User: The target is a DUF3077 domain-containing protein from an unclassified Pseudomonas, possibly just one domain of it.

Target sequence: MSDISELETAGVTSFARCGDGEHRLFSINPHIPANVALEYASMLQNCASQLMLDAAMGEGERHIAWAAFYMGEMAAAIVDDVSIRNPSLP

Starting nanobody: QVQLQESGGGLVQAGGSLRLSCAASGNIYRIGLIGWYRQAPGKEREFVAAIAEGLENIYADSVKGRFTISRDNAKNTVYLQMNSLKPEDTAVYYCASFFDRYWGQGTQVTVSS

Backbone model:
């Protein structure tokens, strides 16, 4: 049984695409405990989902849509970086 | 300048299925937050579904369980799979990027009983 408290971010996932997608500005720092990183990702996903709904239900301002996108991108990068170390998690 | 092009509309019998496509052209690496909307004659445009990278898809209550939004990043295209269609789904369907207010031209979906 894997002990999630011993797992860490790998530090190899980059995000924040720019320059027609050829570059990424940020990467996940390595050695962050997985449970801490995933809790943060969950909070980002929850916040971003609310912003996405706000933008969808009204004439959403562009920055609301961008905020949802950036938070989603961060959350995805965190999950990916943790998952590199745990590819077989059921 | 980004342009969205809808396709896949048509006439279908109630209970049938259609798949709509929203193909992006121009500088939109950026199908990151795309929504589908629809407008029936004499009614206001209403939200149908939205997709964003890293987040769960969202759907209007009236289409949950029947419609599925998805994307193919290699083709820079967002899809709306519409199953179990009802006459109430008859409308012009539009896709839109939330980053730039460029709507697609729309595609007509007509569901006959």
């Amino acid at each position: 049984m894997s002990d999630i408290s011993e797992l860490e971010t790998a530090g190899v996932t980059s995000f924040a695409r720019c320059g027609d997608g050829e570059h990424r500005l940020f990467s996940i720092n390595p050695h962050i405990p997985a449970n801490v990183a995933l809790e943060y990702a969950s909070m980002l996903q929850n916040c971003a989902s609310q912003l996405m709904l706000d933008a969808a239900m009204g004439e959403g301002e562009r920055h609301i849509a961008w905020a949802a996108f950036y938070m989603g991108e961060m959350a995805a990068a965190i999950v990916d970086d943790v998952s590199i170390r745990n590819p077989s998690l059921p | 300048q980004v342009q969205l092009q809808e396709s896949g509309g048509g006439l279908v019998q109630a209970g049938g299925s259609l798949r709509l496509s929203c193909a992006a052209s121009g500088n939109i690496y950026r199908i990151g937050l795309i929504g589908w909307y629809r407008q029936a004659p004499g009614k206001e445009r209403e939200f149908v579904a939205a997709i964003a990278e890293g987040l769960e898809n969202i759907y209007a209550d009236s289409v949950k369980g029947r419609f599925t939004i998805s994307r193919d990043n290699a083709k820079n295209t967002v899809y709306l799979q519409m199953n179990s269609l009802k006459p109430e789904d008859t409308a012009v369907y539009y896709c839109a990027s939330f980053f730039d207010r460029y709507w697609g031209q729309g595609t007509q979906v007509t569901v006959s009983s």

Where does the nanobody sit?

Model: It is modelled against a largely helical, hydrophobic surface that includes target M52, A56, A65 and F69. Nothing here is measured, as both structures and outcomes come from computational prediction. Numbering runs sequentially along each chain, without an antibody scheme. Each variant is compared with the parent, meaning the best design so far.

User: What does G54S do in the binder's CDR2?

Model: It is predicted to be very harmful. G54 only grazes target Q45, G72 and A76, and with serine the nanobody cannot be placed reliably. The loop may need glycine's small size or backbone freedom.

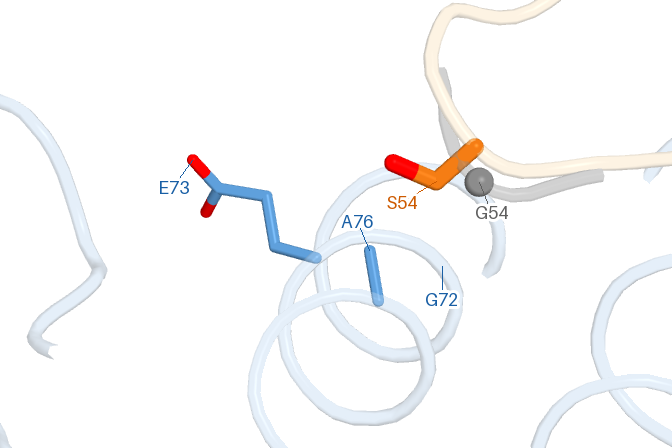
Binder substitution G54S, with the old residue in gray, the new one in orange, and target G72, E73 and A76 in blue. Each close-up shows one of several predicted models, with close polar atoms joined by dashes; the text counts only contacts that most of the models share.

User: And L33A, in CDR1?

Model: This substitution is predicted to be harmful. L33 rests against target M52 and A65, whereas the alanine variant has no dependable placement. A methyl group is probably too short to fill that space.

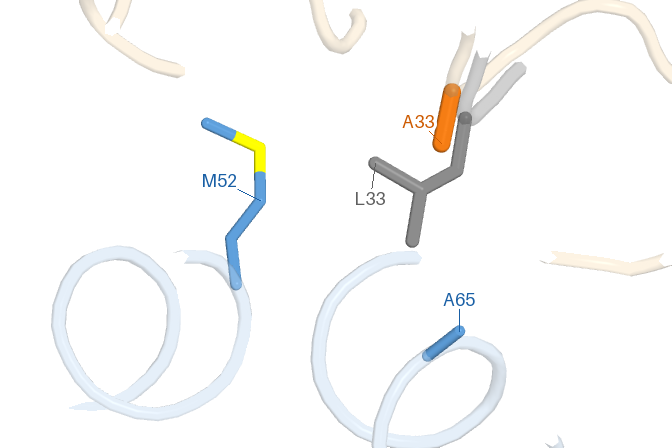
Binder L33A beside target M52 and A65.

User: How about F99Y, in CDR3?

Model: The prediction is that it is harmful. F99 lies against target A65, W66 and F69, with a backbone hydrogen bond to R62. Tyrosine leaves the binding geometry uncertain, perhaps because its hydroxyl suits this nonpolar patch poorly.

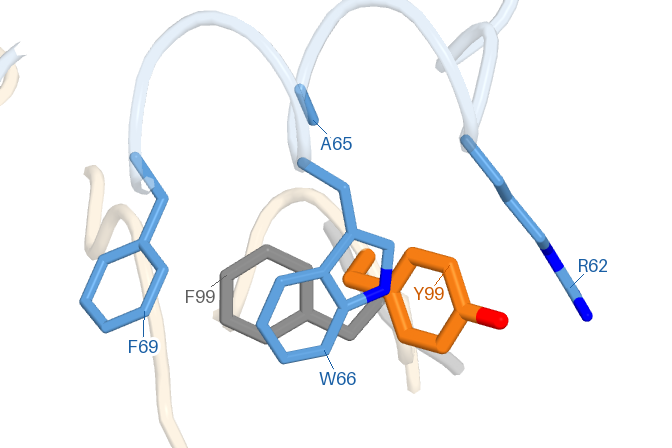
Binder F99Y with target R62, A65, W66 and F69.

User: What about F99R?

Model: Arginine is predicted to be very harmful, so the starting design remains the parent. No credible arrangement replaces phenylalanine's contacts. A positive charge is plausibly unwelcome among hydrophobic side chains and near target R62.

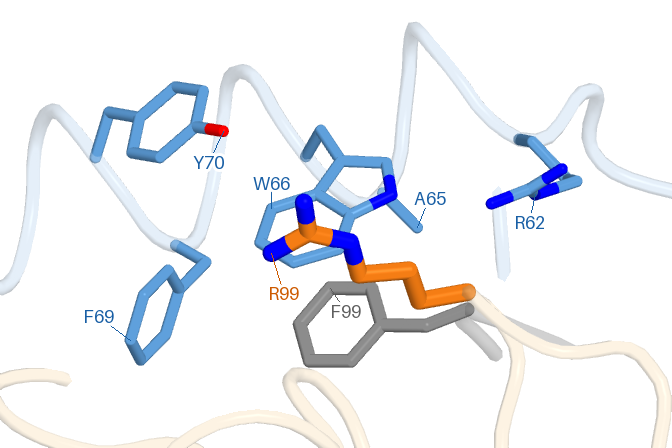
The F99R variant laid onto the parent's pose, with target R62, A65, W66, F69 and Y70.

User: What happens with F98L, next door?

Model: It is predicted to be helpful, and this variant becomes the parent. F98 touches target A55, A56 and A65, while leucine keeps only A55 and A56. The contacts alone don't explain the gain, though a smaller side chain may settle more easily against these alanines.

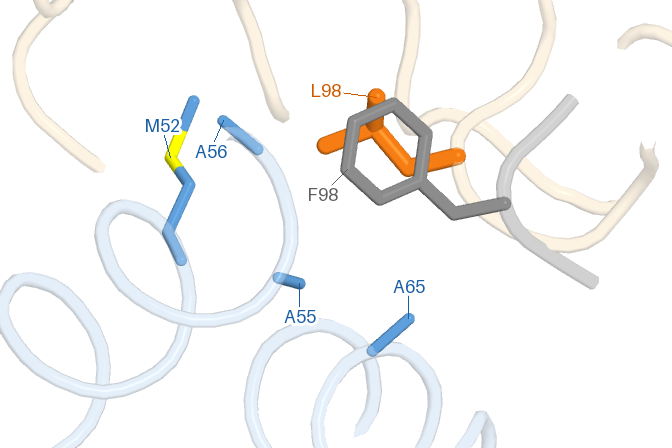
Binder F98L near target M52, A55, A56 and A65.

User: And I51M, in CDR2?

Model: This one is predicted to be harmless, with no real gain, so it is not kept. Both side chains merely brush target M52, which may be why the swap matters little, although neighboring binder A52 loses its contact with that methionine.

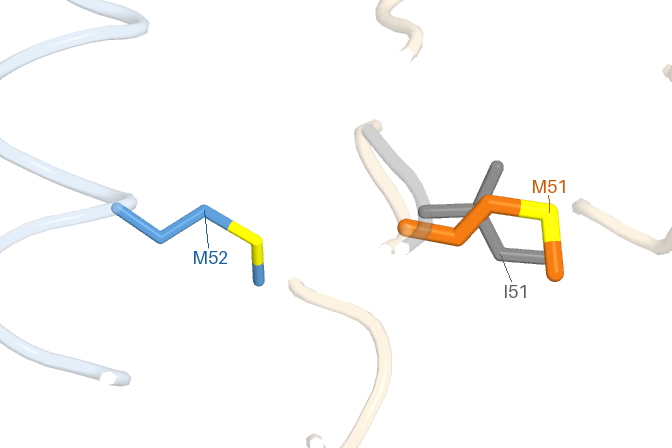
Binder I51M next to target M52.

User: What does F99L do?

Model: Leucine here is predicted to be helpful and is carried forward. It preserves the packing against target A65, W66 and F69 and adds a backbone hydrogen bond to W66. Elsewhere, binder Y29 meets target R17 and binder Y37 leans on target A56, although binder E53 approaches the like-charged target E73. A compact hydrophobic residue seems to fit this patch better than a ring.

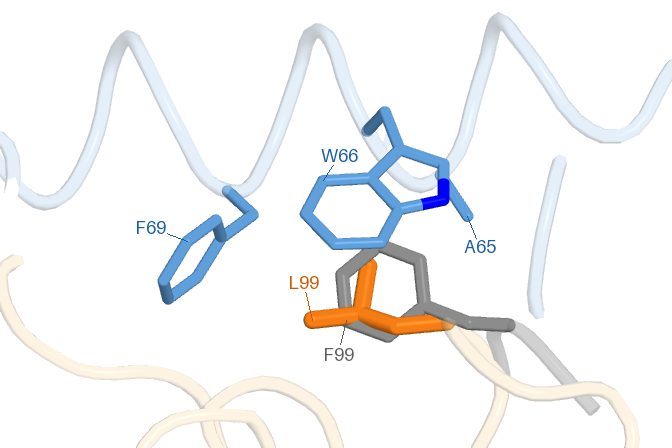
Binder F99L against target A65, W66 and F69.

User: How does L55F fare in CDR2?

Model: It is predicted to be very harmful. Phenylalanine keeps leucine's contacts with target Q45, A48, M52 and G72 and adds S49. However, binder Y29 leaves target R17, and binder E53 moves away from target E73. The larger ring may shift the whole nanobody, so touching more residues need not mean fitting better.

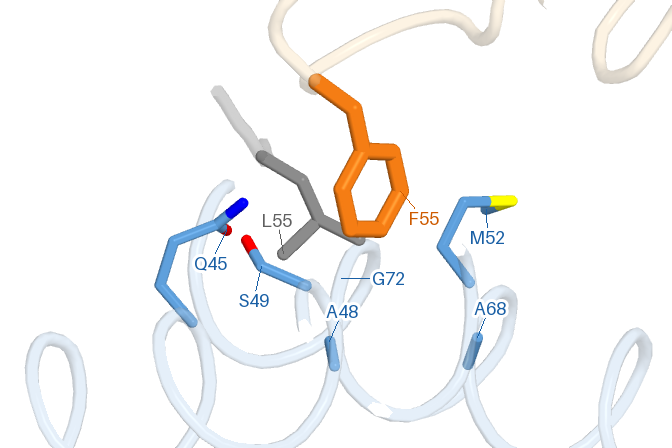
Binder L55F among target Q45, A48, S49, M52, A68 and G72.

User: And G54P?

Model: Proline is predicted to be severely harmful. In this parent, the G54 backbone hydrogen-bonds to target Q45, but the variant finds no convincing position on the target. Proline restricts the backbone and lacks an amide hydrogen, and either could disrupt this loop.

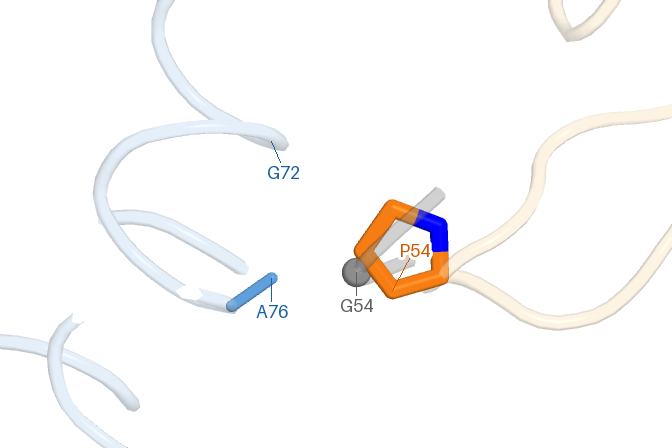
Binder G54P near target G72 and A76.

User: What about L33I?

Model: It is predicted to be harmless, about level with the parent, which stays. Isoleucine retains target M52 and A65 and reaches F69, while binder Y29 picks up target D20. Together with the alanine result, this suggests that hydrophobic bulk matters more here than branching.

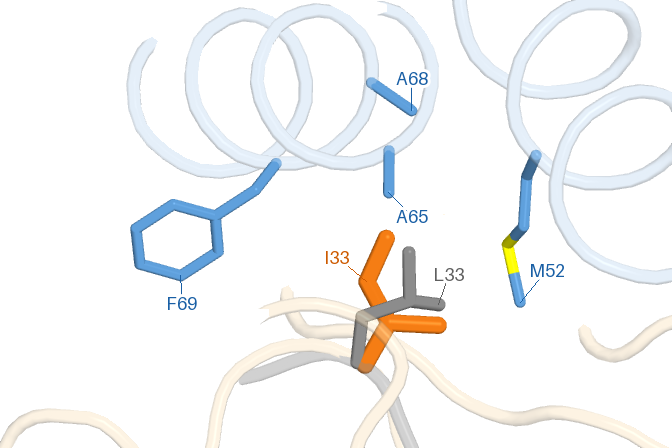
Binder L33I with target M52, A65, A68 and F69.

User: What comes of G54L?

Model: A harmful effect is predicted. Leucine reaches target A76, but the backbone hydrogen bond to target Q45 disappears and binder E53 draws away from target E73. Serine, proline and leucine all fall short, suggesting a loop shape that relies on glycine.

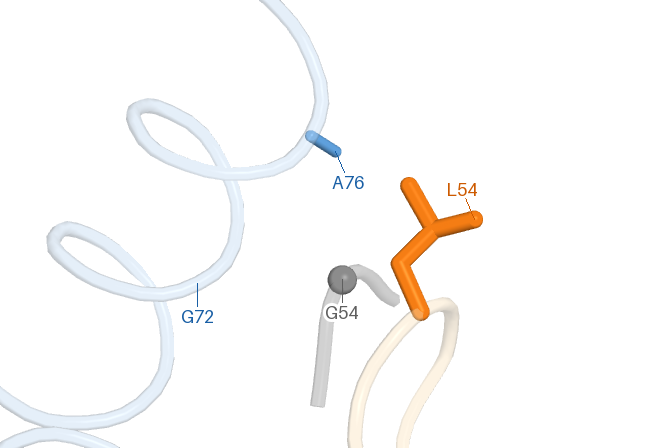
Binder G54L beside target G72 and A76.

User: And G32P, in CDR1?

Model: That is predicted to be harmful. G32 skims target F69, while proline makes no lasting contact. Binder A52 also loses target M52, and binder E53 parts from target E73. A stiffer CDR1 may disturb the adjacent CDR2.

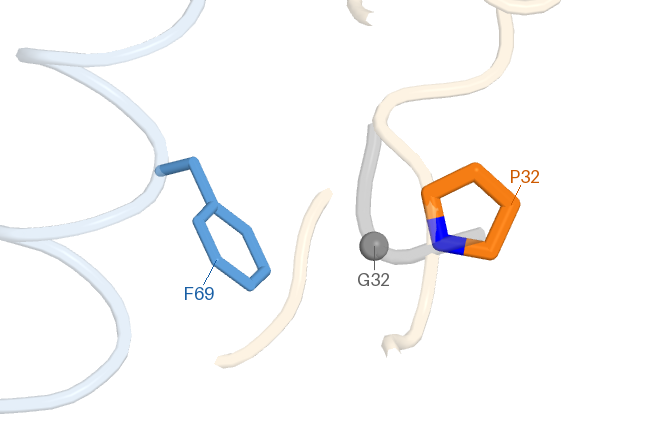
Binder G32P with target F69.

User: What does A52Y do in CDR2?

Model: Tyrosine is predicted to be harmful here. It keeps alanine's contact with target M52, adds F69 and G72, and hydrogen-bonds to the backbone of F69 and E73. Yet binder L55 loses target G72, and binder E53 shifts from target E73. The ring may make its contacts at its neighbors' expense.

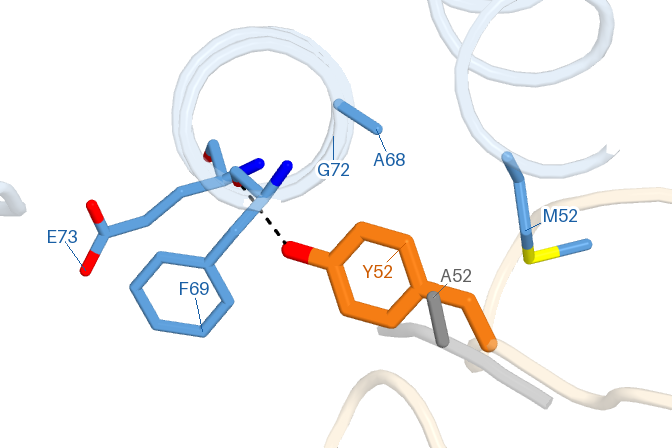
Binder A52Y among target M52, A68, F69, G72 and E73.

User: How about G32L?

Model: It is predicted to be harmful, so the parent still carries just F98L and F99L. Leucine turns glycine's faint touch on target F69 into real packing, while binder E53 again separates from target E73. Since proline also does worse, glycine's flexibility may be worth more than that contact.

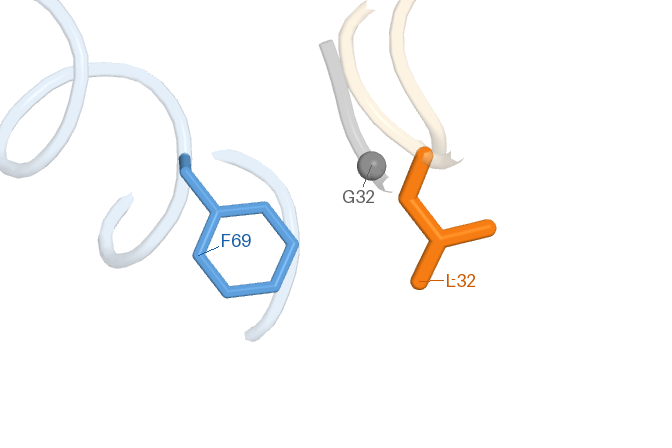
Binder G32L next to target F69.

User: And R101T, in CDR3?

Model: This substitution is predicted to be helpful and joins the parent. R101 lies against target R62, whereas threonine hardly reaches it, which plausibly relieves repulsion between positive charges. In CDR1, I28 gains target D20, while binder Y29 gains target W66 and trades packing on target R17 for a hydrogen bond to its backbone.

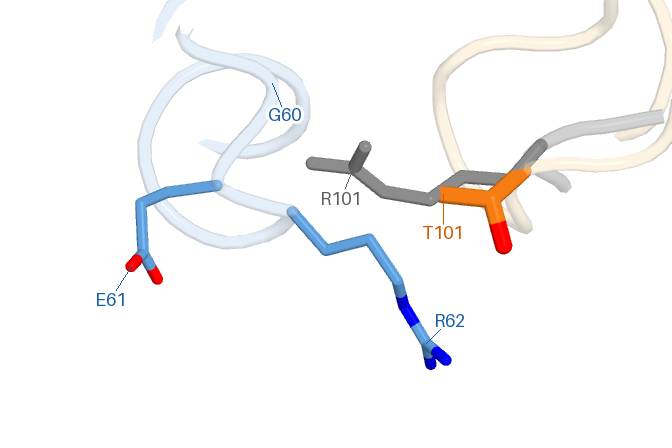
Binder R101T near target G60, E61 and R62.

User: What happens with L99Y?

Model: It is predicted to be very harmful and is dropped. Tyrosine still contacts target A65, W66 and F69, but the backbone hydrogen bond switches from W66 to R62. The recent CDR1 gains vanish, and binder Y29 rests instead on target R17, D20 and G21. As with F99Y, the bulky, polar-tipped ring appears to fit poorly, and here it may displace CDR1.

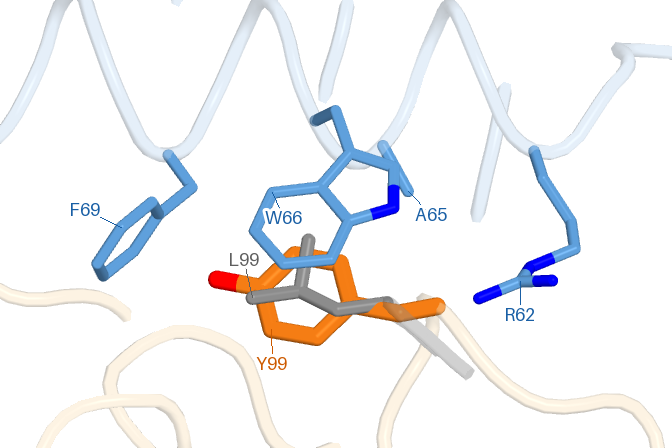
Binder L99Y with target R62, A65, W66 and F69.

User: Which design is best overall?

Model: The one combining F98L, F99L and R101T. It is predicted to be far better than the start, with a confidently modelled interface.

Final sequence: QVQLQESGGGLVQAGGSLRLSCAASGNIYRIGLIGWYRQAPGKEREFVAAIAEGLENIYADSVKGRFTISRDNAKNTVYLQMNSLKPEDTAVYYCASLLDTYWGQGTQVTVSS

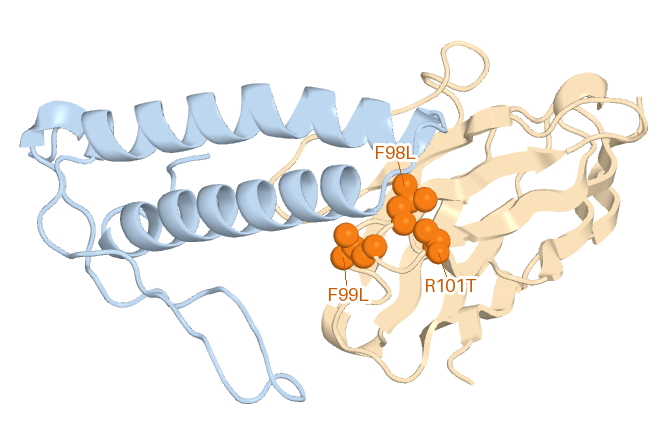
The final complex, with the target in pale blue, the binder in pale orange, and binder L98, L99 and T101 as orange spheres.

User: So what does this target want from a binder?

Model: The predictions favor medium-sized aliphatic side chains against its helices. In CDR3, L98 covers target A55 and A56, and L99 covers target A65, W66 and F69. Around target M52, they favor leucine or isoleucine at binder position 33, a small A52, and leucine at 55. Binder I28, Y29, Y37, F47 and I58 also form the modelled interface, though no variant tests them.

They also favor glycine at binder positions 32 and 54, and neutral threonine over arginine at 101, near target R62. The binder changes to avoid are shrinking 33 to alanine, putting arginine at 99, and placing aromatic rings at 52, 55, 98 or 99, even when a ring adds contacts.